# Exploring a nanobody's interface with a Fido domain protein

The target was a bacterial Fido domain-containing protein: MPPRIYPTVAETIEAHRLLMEEFGGLHGIRDKGLLESAVLRPQNGYYGNLIEEASALMESLANNHAFIDGNKRVSFVMTDAMLRANGYFLDVEPHEGHKLITEAMEKNRFRFPMIRDWIASIVKRLPA

The starting nanobody, numbered sequentially along its chain, was: QVQLQESGGGLVQAGGSLRLSCAASGSTFNIVAMGWYRQAPGKLRELVAAITSRGKLRYADSVKGRFTISRDNAKNTVYLQMNSLKAEDTAVYYCNAYTKQGERLILYWGQGTQVTVSS

The two are predicted to dock like this:
Amino acid sequence: MPPRIYPTVAETIEAHRLLMEEFGGLHGIRDKGLLESAVLRPQNGYYGNLIEEASALMESLANNHAFIDGNKRVSFVMTDAMLRANGYFLDVEPHEGHKLITEAMEKNRFRFPMIRDWIASIVKRLPA
Amino acid sequence: QVQLQESGGGLVQAGGSLRLSCAASGSTFNIVAMGWYRQAPGKLRELVAAITSRGKLRYADSVKGRFTISRDNAKNTVYLQMNSLKAEDTAVYYCNAYTKQGERLILYWGQGTQVTVSS
Repeated sequence: MPPRIYPTVAETIEAHRLLMEEFGGLHGIRDKGLLESAVLRPQNGYYGNLIEEASALMESLANNHAFIDGNKRVSFVMTDAMLRANGYFLDVEPHEGHKLITEAMEKNRFRFPMIRDWIASIVKRLPA
Repeated sequence: QVQLQESGGGLVQAGGSLRLSCAASGSTFNIVAMGWYRQAPGKLRELVAAITSRGKLRYADSVKGRFTISRDNAKNTVYLQMNSLKAEDTAVYYCNAYTKQGERLILYWGQGTQVTVSS
């Protein structure tokens, strides 16, 4: 299998900056250590497949609160970006995805098992 | 879907210049930013330069004054003019692009082009 491609901290910061510019919100990193931890989590050797690695990334970026604002949005865009770099994407309407994340986080249910099942249900292979 | 094609890499002597190009094709509507990253062996991919559709520029400190990013909107192409090249600039250079679709950004990467600076 080809080597898996993972996002970096620098890529995540740039995506976050663009998200705040395009959709509004407060710029800034609240905790750089939490950001680094979130971005590196998929590569820690614990996860068995791409879906699990993507789920780890999404969970940590959404819940670690590494940015002052926009953590939900950055978690989605970077997980999708990681999947696209590896030949896949998240096939979900943007509003529907944002609503699901928001509601799940309000109930403290946006955690790895739910995220893994959700990603598995919406992930698709990129067209040839 | 957006495809990105880098070109212009190669071997160059220290102090020399190269110009990289990255052409976007496919569904290029709503590209909001394009940029260049580089990755040297054993290192993480790092930002080199970025330009937004509104013309806002960003550069890594290590390339300020030596590299210039520019854009040709008619061709959906971004350029990186690299002057006063140093051995430490040796890396694979990757183009990227962000597109806006509704409430979402989508990030695309190119395949990369090798730049080798010999002393």

Every structure here was modeled, and every binding outcome is a prediction rather than a measurement.

## Trial 1: E103P

We began with E103P, in the binder's CDR3, where the glutamate made a backbone hydrogen bond to target R73. Predicted affinity rose relative to the starting design, our first baseline. Proline kept that bond and packed against target P94, H95 and H98. Its compact ring probably suited those neighboring rings, and may also have stiffened the loop. This variant became the baseline.

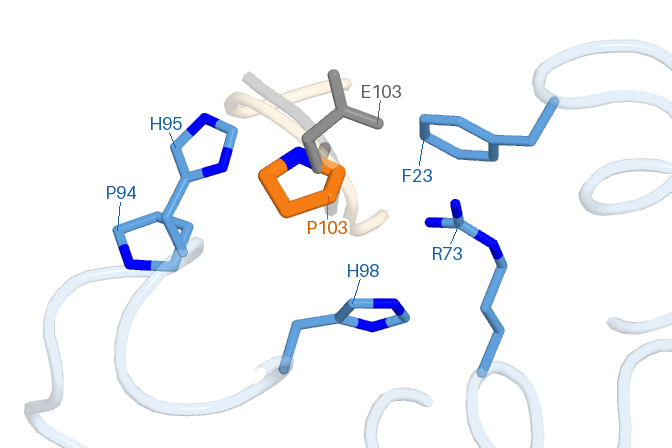
E103P beside target R73, P94, H95 and H98, with the old side chain in gray, the new one in orange and target residues in blue. Throughout, dashed lines are the polar contacts of just the one model drawn; the text goes by what most predictions agree on, which may be fewer bonds.

## Trial 2: R104F

One position along came R104F, replacing an arginine that lay against target F76 and P94. The models suggested tighter binding than the baseline. Phenylalanine retained both contacts and added target R73, G97 and H98, while binder L105 reached target V77. An uncharged, hydrophobic side chain probably suited this partly aromatic site better. We carried R104F forward.

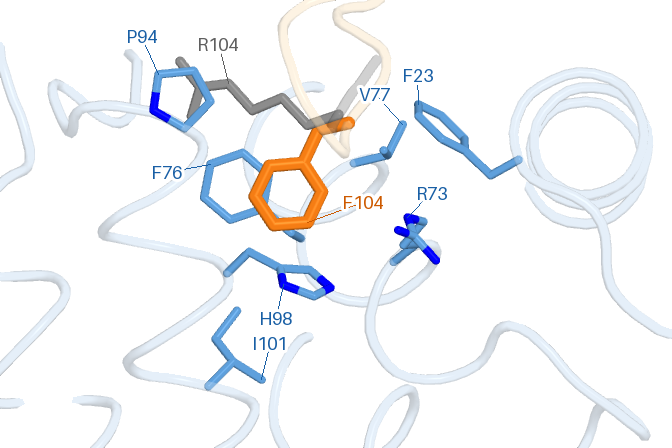
R104F among target R73, F76, V77, P94 and H98.

## Trial 3: P103L

P103L replaced the proline that rested on target P94, H95 and H98. Introducing it lowered predicted affinity. Leucine kept both histidines and the backbone bond to target R73 but lost P94, and binder W109 lost target E11. Hydrophobicity alone did not seem enough here, so proline stayed.

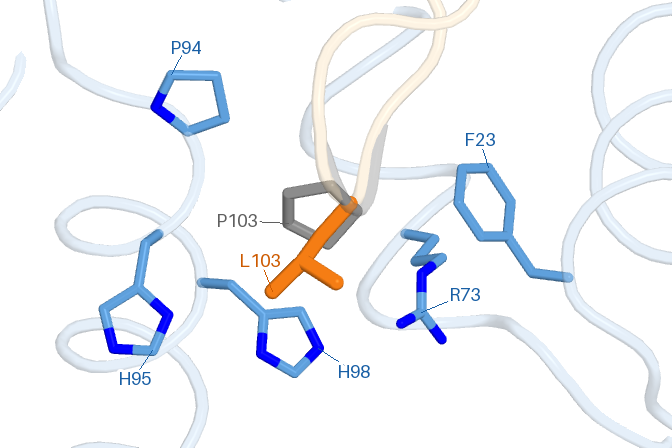
P103L near target R73, P94, H95 and H98.

## Trial 4: R58K

We turned to CDR2 with R58K. The arginine formed a salt bridge with target E14 and leaned on target R17, despite their like charges. The swap seemed not to matter for predicted binding. Lysine lost the packing but preserved both the attraction and the repulsion, which may explain the tie. The baseline was unchanged.

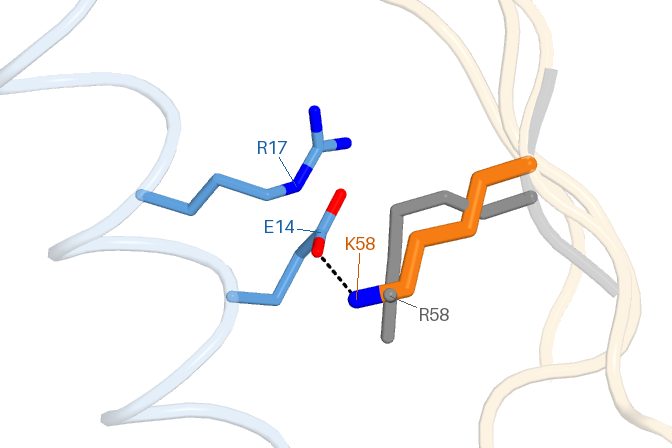
R58K next to target E14 and R17.

## Trial 5: Y108D

Back in CDR3, Y108D exchanged a tyrosine lying on target R84 for an acid. Modeled binding held. You might have expected a salt bridge, but aspartate found no stable partner, while binder K100 gained packing against target E22. The tyrosine's contact appeared dispensable, although we did not adopt the mutation.

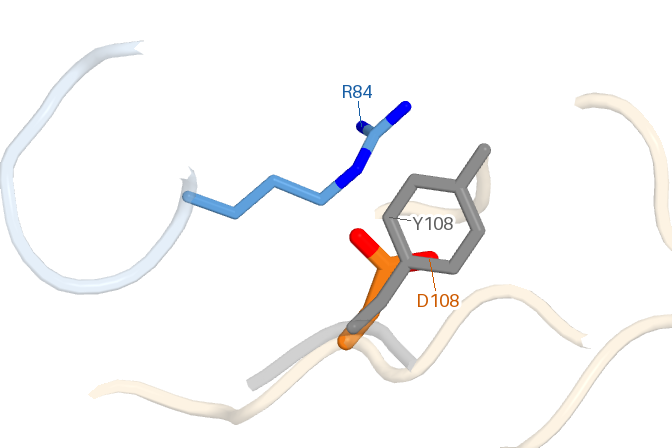
Y108D alongside target R84.

## Trial 6: F104L

F104L removed the ring that touched target R73, F76, P94, G97 and H98. Predicted affinity stayed level with the baseline. Leucine kept only F76, P94 and H98, but binder Q1, Q101 and I106 picked up contacts with target R84, P94 and F76, respectively. This site apparently accepted hydrophobic bulk without requiring aromaticity. We kept phenylalanine.

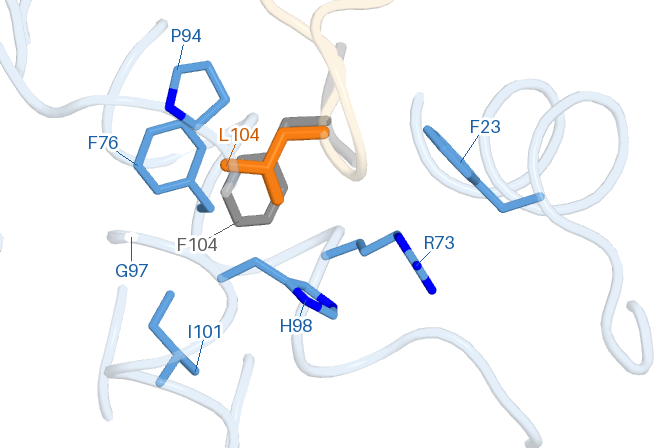
F104L among target R73, F76, P94, G97 and H98.

## Trial 7: L107N

L107N put a polar amide in place of a CDR3 leucine that contacted target A81. In the models, the variant bound about as tightly as the baseline. Asparagine, similar in size, still reached A81, suggesting that this small contact did not depend on hydrophobicity. Leucine remained.

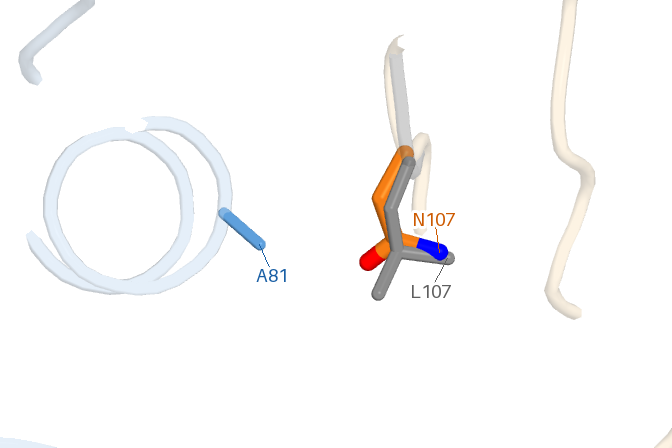
L107N beside target A81.

## Trial 8: Y98F/L105I

Next came two conservative CDR3 mutations, Y98F/L105I. The tyrosine sat on target A15 and L18, and the leucine on target L18, L19, F23 and V77. Together, the mutations reduced predicted affinity. Phenylalanine kept its predecessor's contacts and added target E14, whereas isoleucine lost F23. Branching closer to the backbone may have spoiled the fit at 105, but we could not separate the two effects. Neither was retained.

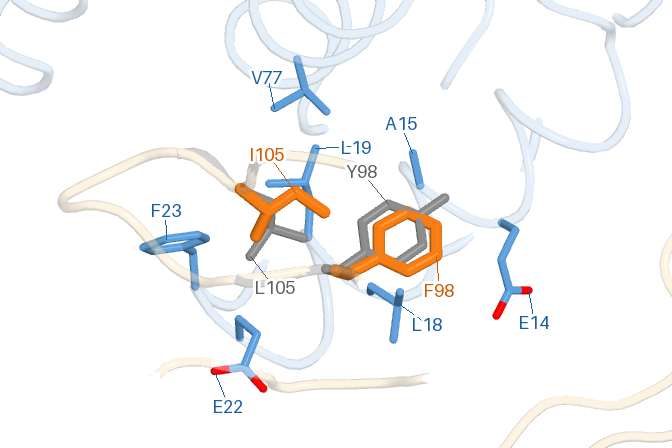
Y98F/L105I with target E14, A15, L18, L19, F23 and V77.

## Trial 9: P103N

P103N offered a small polar residue in place of the proline touching target P94, H95 and H98. It seemed to hurt binding in the prediction. The backbone bond to target R73 survived, but all three packing contacts disappeared. That bond alone apparently could not account for proline's advantage, and the baseline stood.

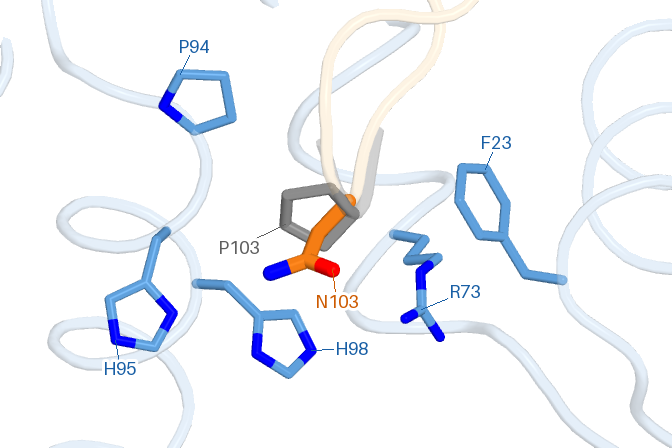
P103N near target R73, P94, H95 and H98.

## Trial 10: A50Y

A50Y enlarged a CDR2 alanine that only grazed target E14. Predicted binding was essentially unchanged. Tyrosine reached target L18, and binder L47 settled against E14. There was room for the ring, but the contacts did not explain why it brought no gain. We stayed with alanine.

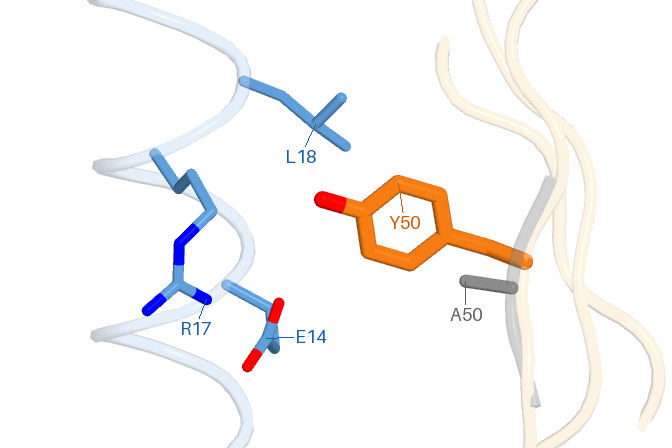
A50Y facing target E14, R17 and L18.

## Trial 11: L105G/Y108F

L105G/Y108F removed the side chain nestled among target L18, L19, F23 and V77, along with the hydroxyl of the tyrosine on target R84. Predicted affinity fell sharply relative to the baseline.

Phenylalanine still touched R84, but glycine scarcely brushed F23 and V77. Binder Y98 traded target A15 for L19 and F23, binder P103 lost its bond to target R73, and binder R45 gained a backbone bond to target T8. Since position 108 had tolerated aspartate, the emptied hydrophobic site was the likelier cause, though this pair could not prove it. We kept neither mutation.

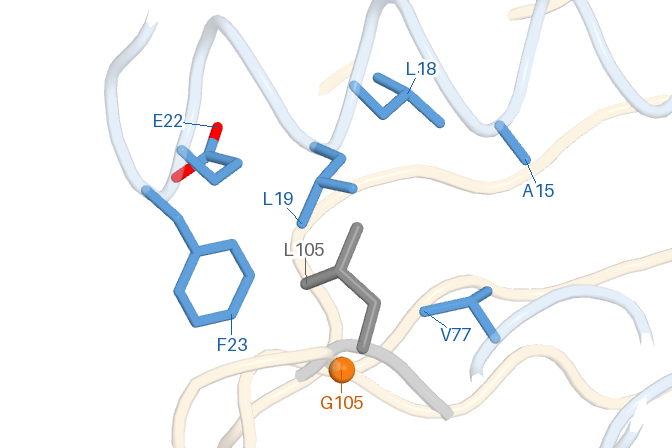
The L105G mutation amid target L18, L19, F23 and V77.

## Trial 12: L105Q

L105Q changed just that leucine, between target L18, L19, F23 and V77, to a polar residue of comparable size. Taken alone, it was predicted to bind far less tightly than the baseline. Glutamine retained only L19, and binder V32 lost target E22. Burying an amide here would probably cost it its hydrogen bonds to water with little in return. Leucine stayed.

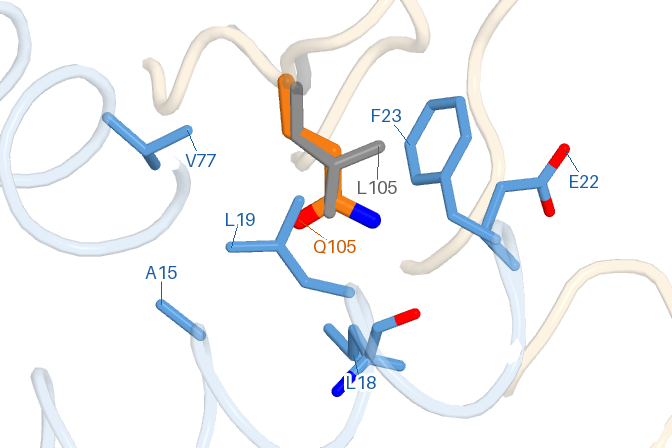
L105Q amid target L18, L19, F23 and V77.

## Trial 13: P103I

P103I substituted a branched hydrophobe for the proline, which contacted target P94, H95 and H98 and bonded through its backbone to target R73. This lowered the computed affinity. Only the H98 contact remained. Like leucine and asparagine, isoleucine missed P94 and lacked proline's backbone constraint, and either could have mattered. We retained proline.

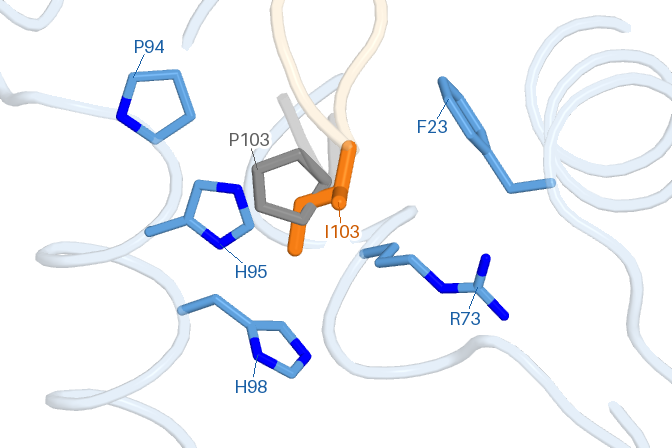
P103I near target R73, P94, H95 and H98.

## Trial 14: Y108L

Y108L made the residue against target R84 aliphatic. The models showed no apparent effect on binding. Leucine maintained that contact, binder K100 gained packing on target E22, and binder L105 lost target V77. As with aspartate, the result suggested a permissive position. The baseline kept its tyrosine.

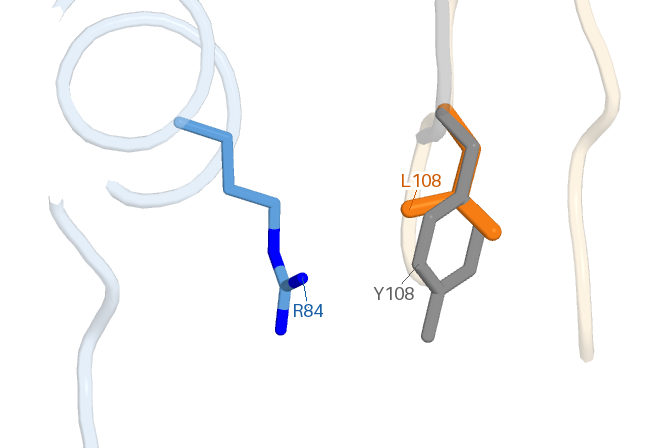
Y108L alongside target R84.

## Trial 15: R58Y/Q101Y

R58Y/Q101Y placed tyrosines in CDR2 and CDR3. The arginine had paired with target E14 while lying against the like-charged target R17, and the glutamine had hardly reached target P94. Predicted binding improved.

Binder Y58 packed on R17 and hydrogen-bonded to target E21. Binder Y101 lay against target F76 and P94 and bonded to the backbone of target V92. Target E14 lost its salt bridge but gained hydrogen bonds from binder Y37 and Y98, plus packing from Y37. Relieved repulsion and added packing were both plausible contributors, and neither mutation was tested alone. The pair joined the baseline.

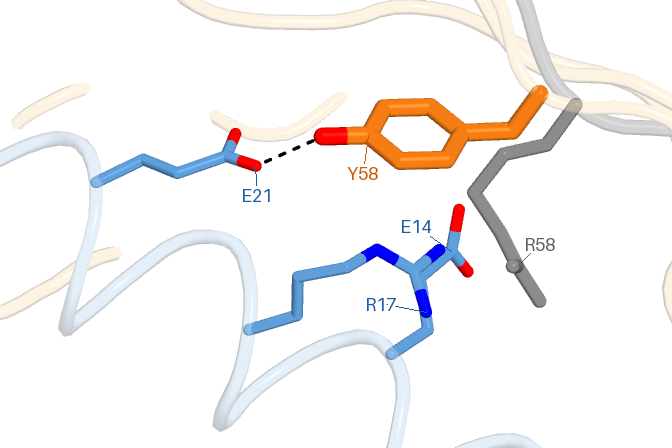
The R58Y mutation with target E14, R17 and E21.

## Trial 16: Y98H

Y98H shrank the binder ring that hydrogen-bonded to target E14 and covered target E14, A15 and L18. Predicted affinity remained level. Histidine lost the bond and A15 but still packed on E14 and L18, while binder L47 and F104 gained target E14 and V77, respectively. The hydroxyl's bond therefore seemed optional. We kept tyrosine.

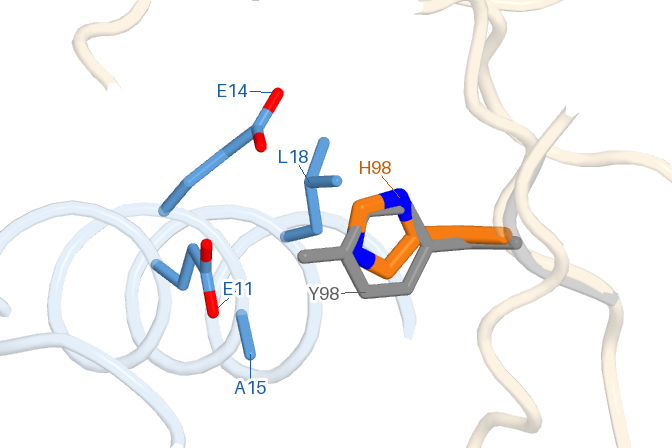
Binder Y98H against target E14, A15 and L18.

## Trial 17: Y101W

Y101W enlarged the ring that rested on target F76 and P94 and bonded to the backbone of target V92. The variant was expected to bind about as tightly as the baseline. Tryptophan kept F76 and P94 and packed on V92, perhaps offsetting the lost hydrogen bond. Binder F104 exchanged target G97 for V77, and binder K100 gained packing on target E22. Tyrosine stayed.

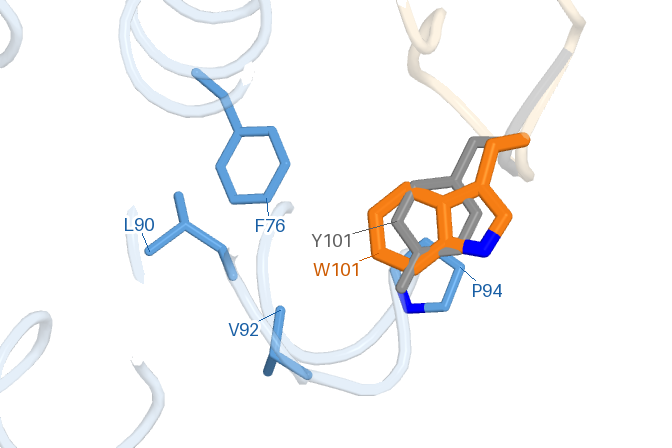
Y101W beside target F76, V92 and P94.

## Trial 18: L107Y

L107Y brought a large aromatic to the position where leucine touched target A81. Introducing it weakened predicted binding. Tyrosine reached no additional target residue, and binder F104 lost target G97. Given that asparagine had been tolerated, bulk may have been the problem, although the contacts offered no clear explanation. Leucine was retained.

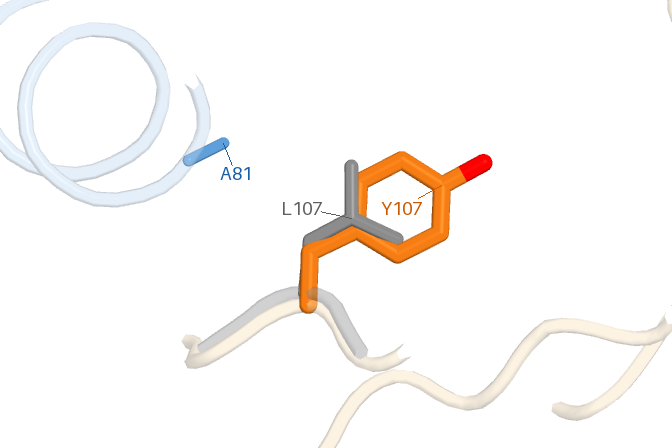
L107Y beside target A81.

## What this target wants from a binder

The best design came from trial 15. It carried R58Y/Q101Y/E103P/R104F and was predicted to bind far better than the starting nanobody.

Its sequence was: QVQLQESGGGLVQAGGSLRLSCAASGSTFNIVAMGWYRQAPGKLRELVAAITSRGKLYYADSVKGRFTISRDNAKNTVYLQMNSLKAEDTAVYYCNAYTKYGPFLILYWGQGTQVTVSS

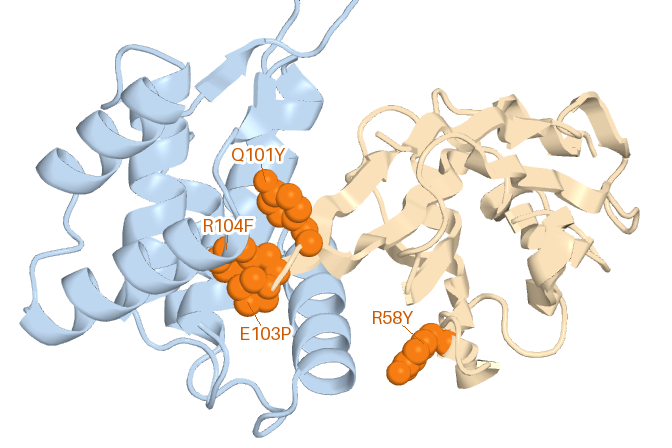
The final complex, with the target in pale blue, the binder in pale orange and side chains that differ from the start as orange spheres.

The predictions favored a hydrophobic CDR3 spread across the target's helices. At binder position 105, they favored leucine, seated among target L18, L19, F23 and V77. At 103, proline against target P94, H95 and H98 outperformed every alternative tried. Position 104 suited phenylalanine or leucine against target F76 and P94, and tyrosine or tryptophan served equally well beside it at 101.

Around that core, the preferred model met the target's glutamates with basic residues and hydroxyls. Binder R45, K56 and K100 paired with target E11, E21 and E22, respectively, although those binder positions were never varied. Binder Y37 and Y98 bonded to target E14, and binder Y58, adopted together with Y101, placed a neutral ring against target R17. Positions 50 and 108 tolerated change, as did 98 with histidine, but offered no predicted gain.

Above all, the predictions argued against a polar residue at binder position 105, and probably against removing its side chain. They also discouraged replacing proline at 103 or putting a bulky ring at 107.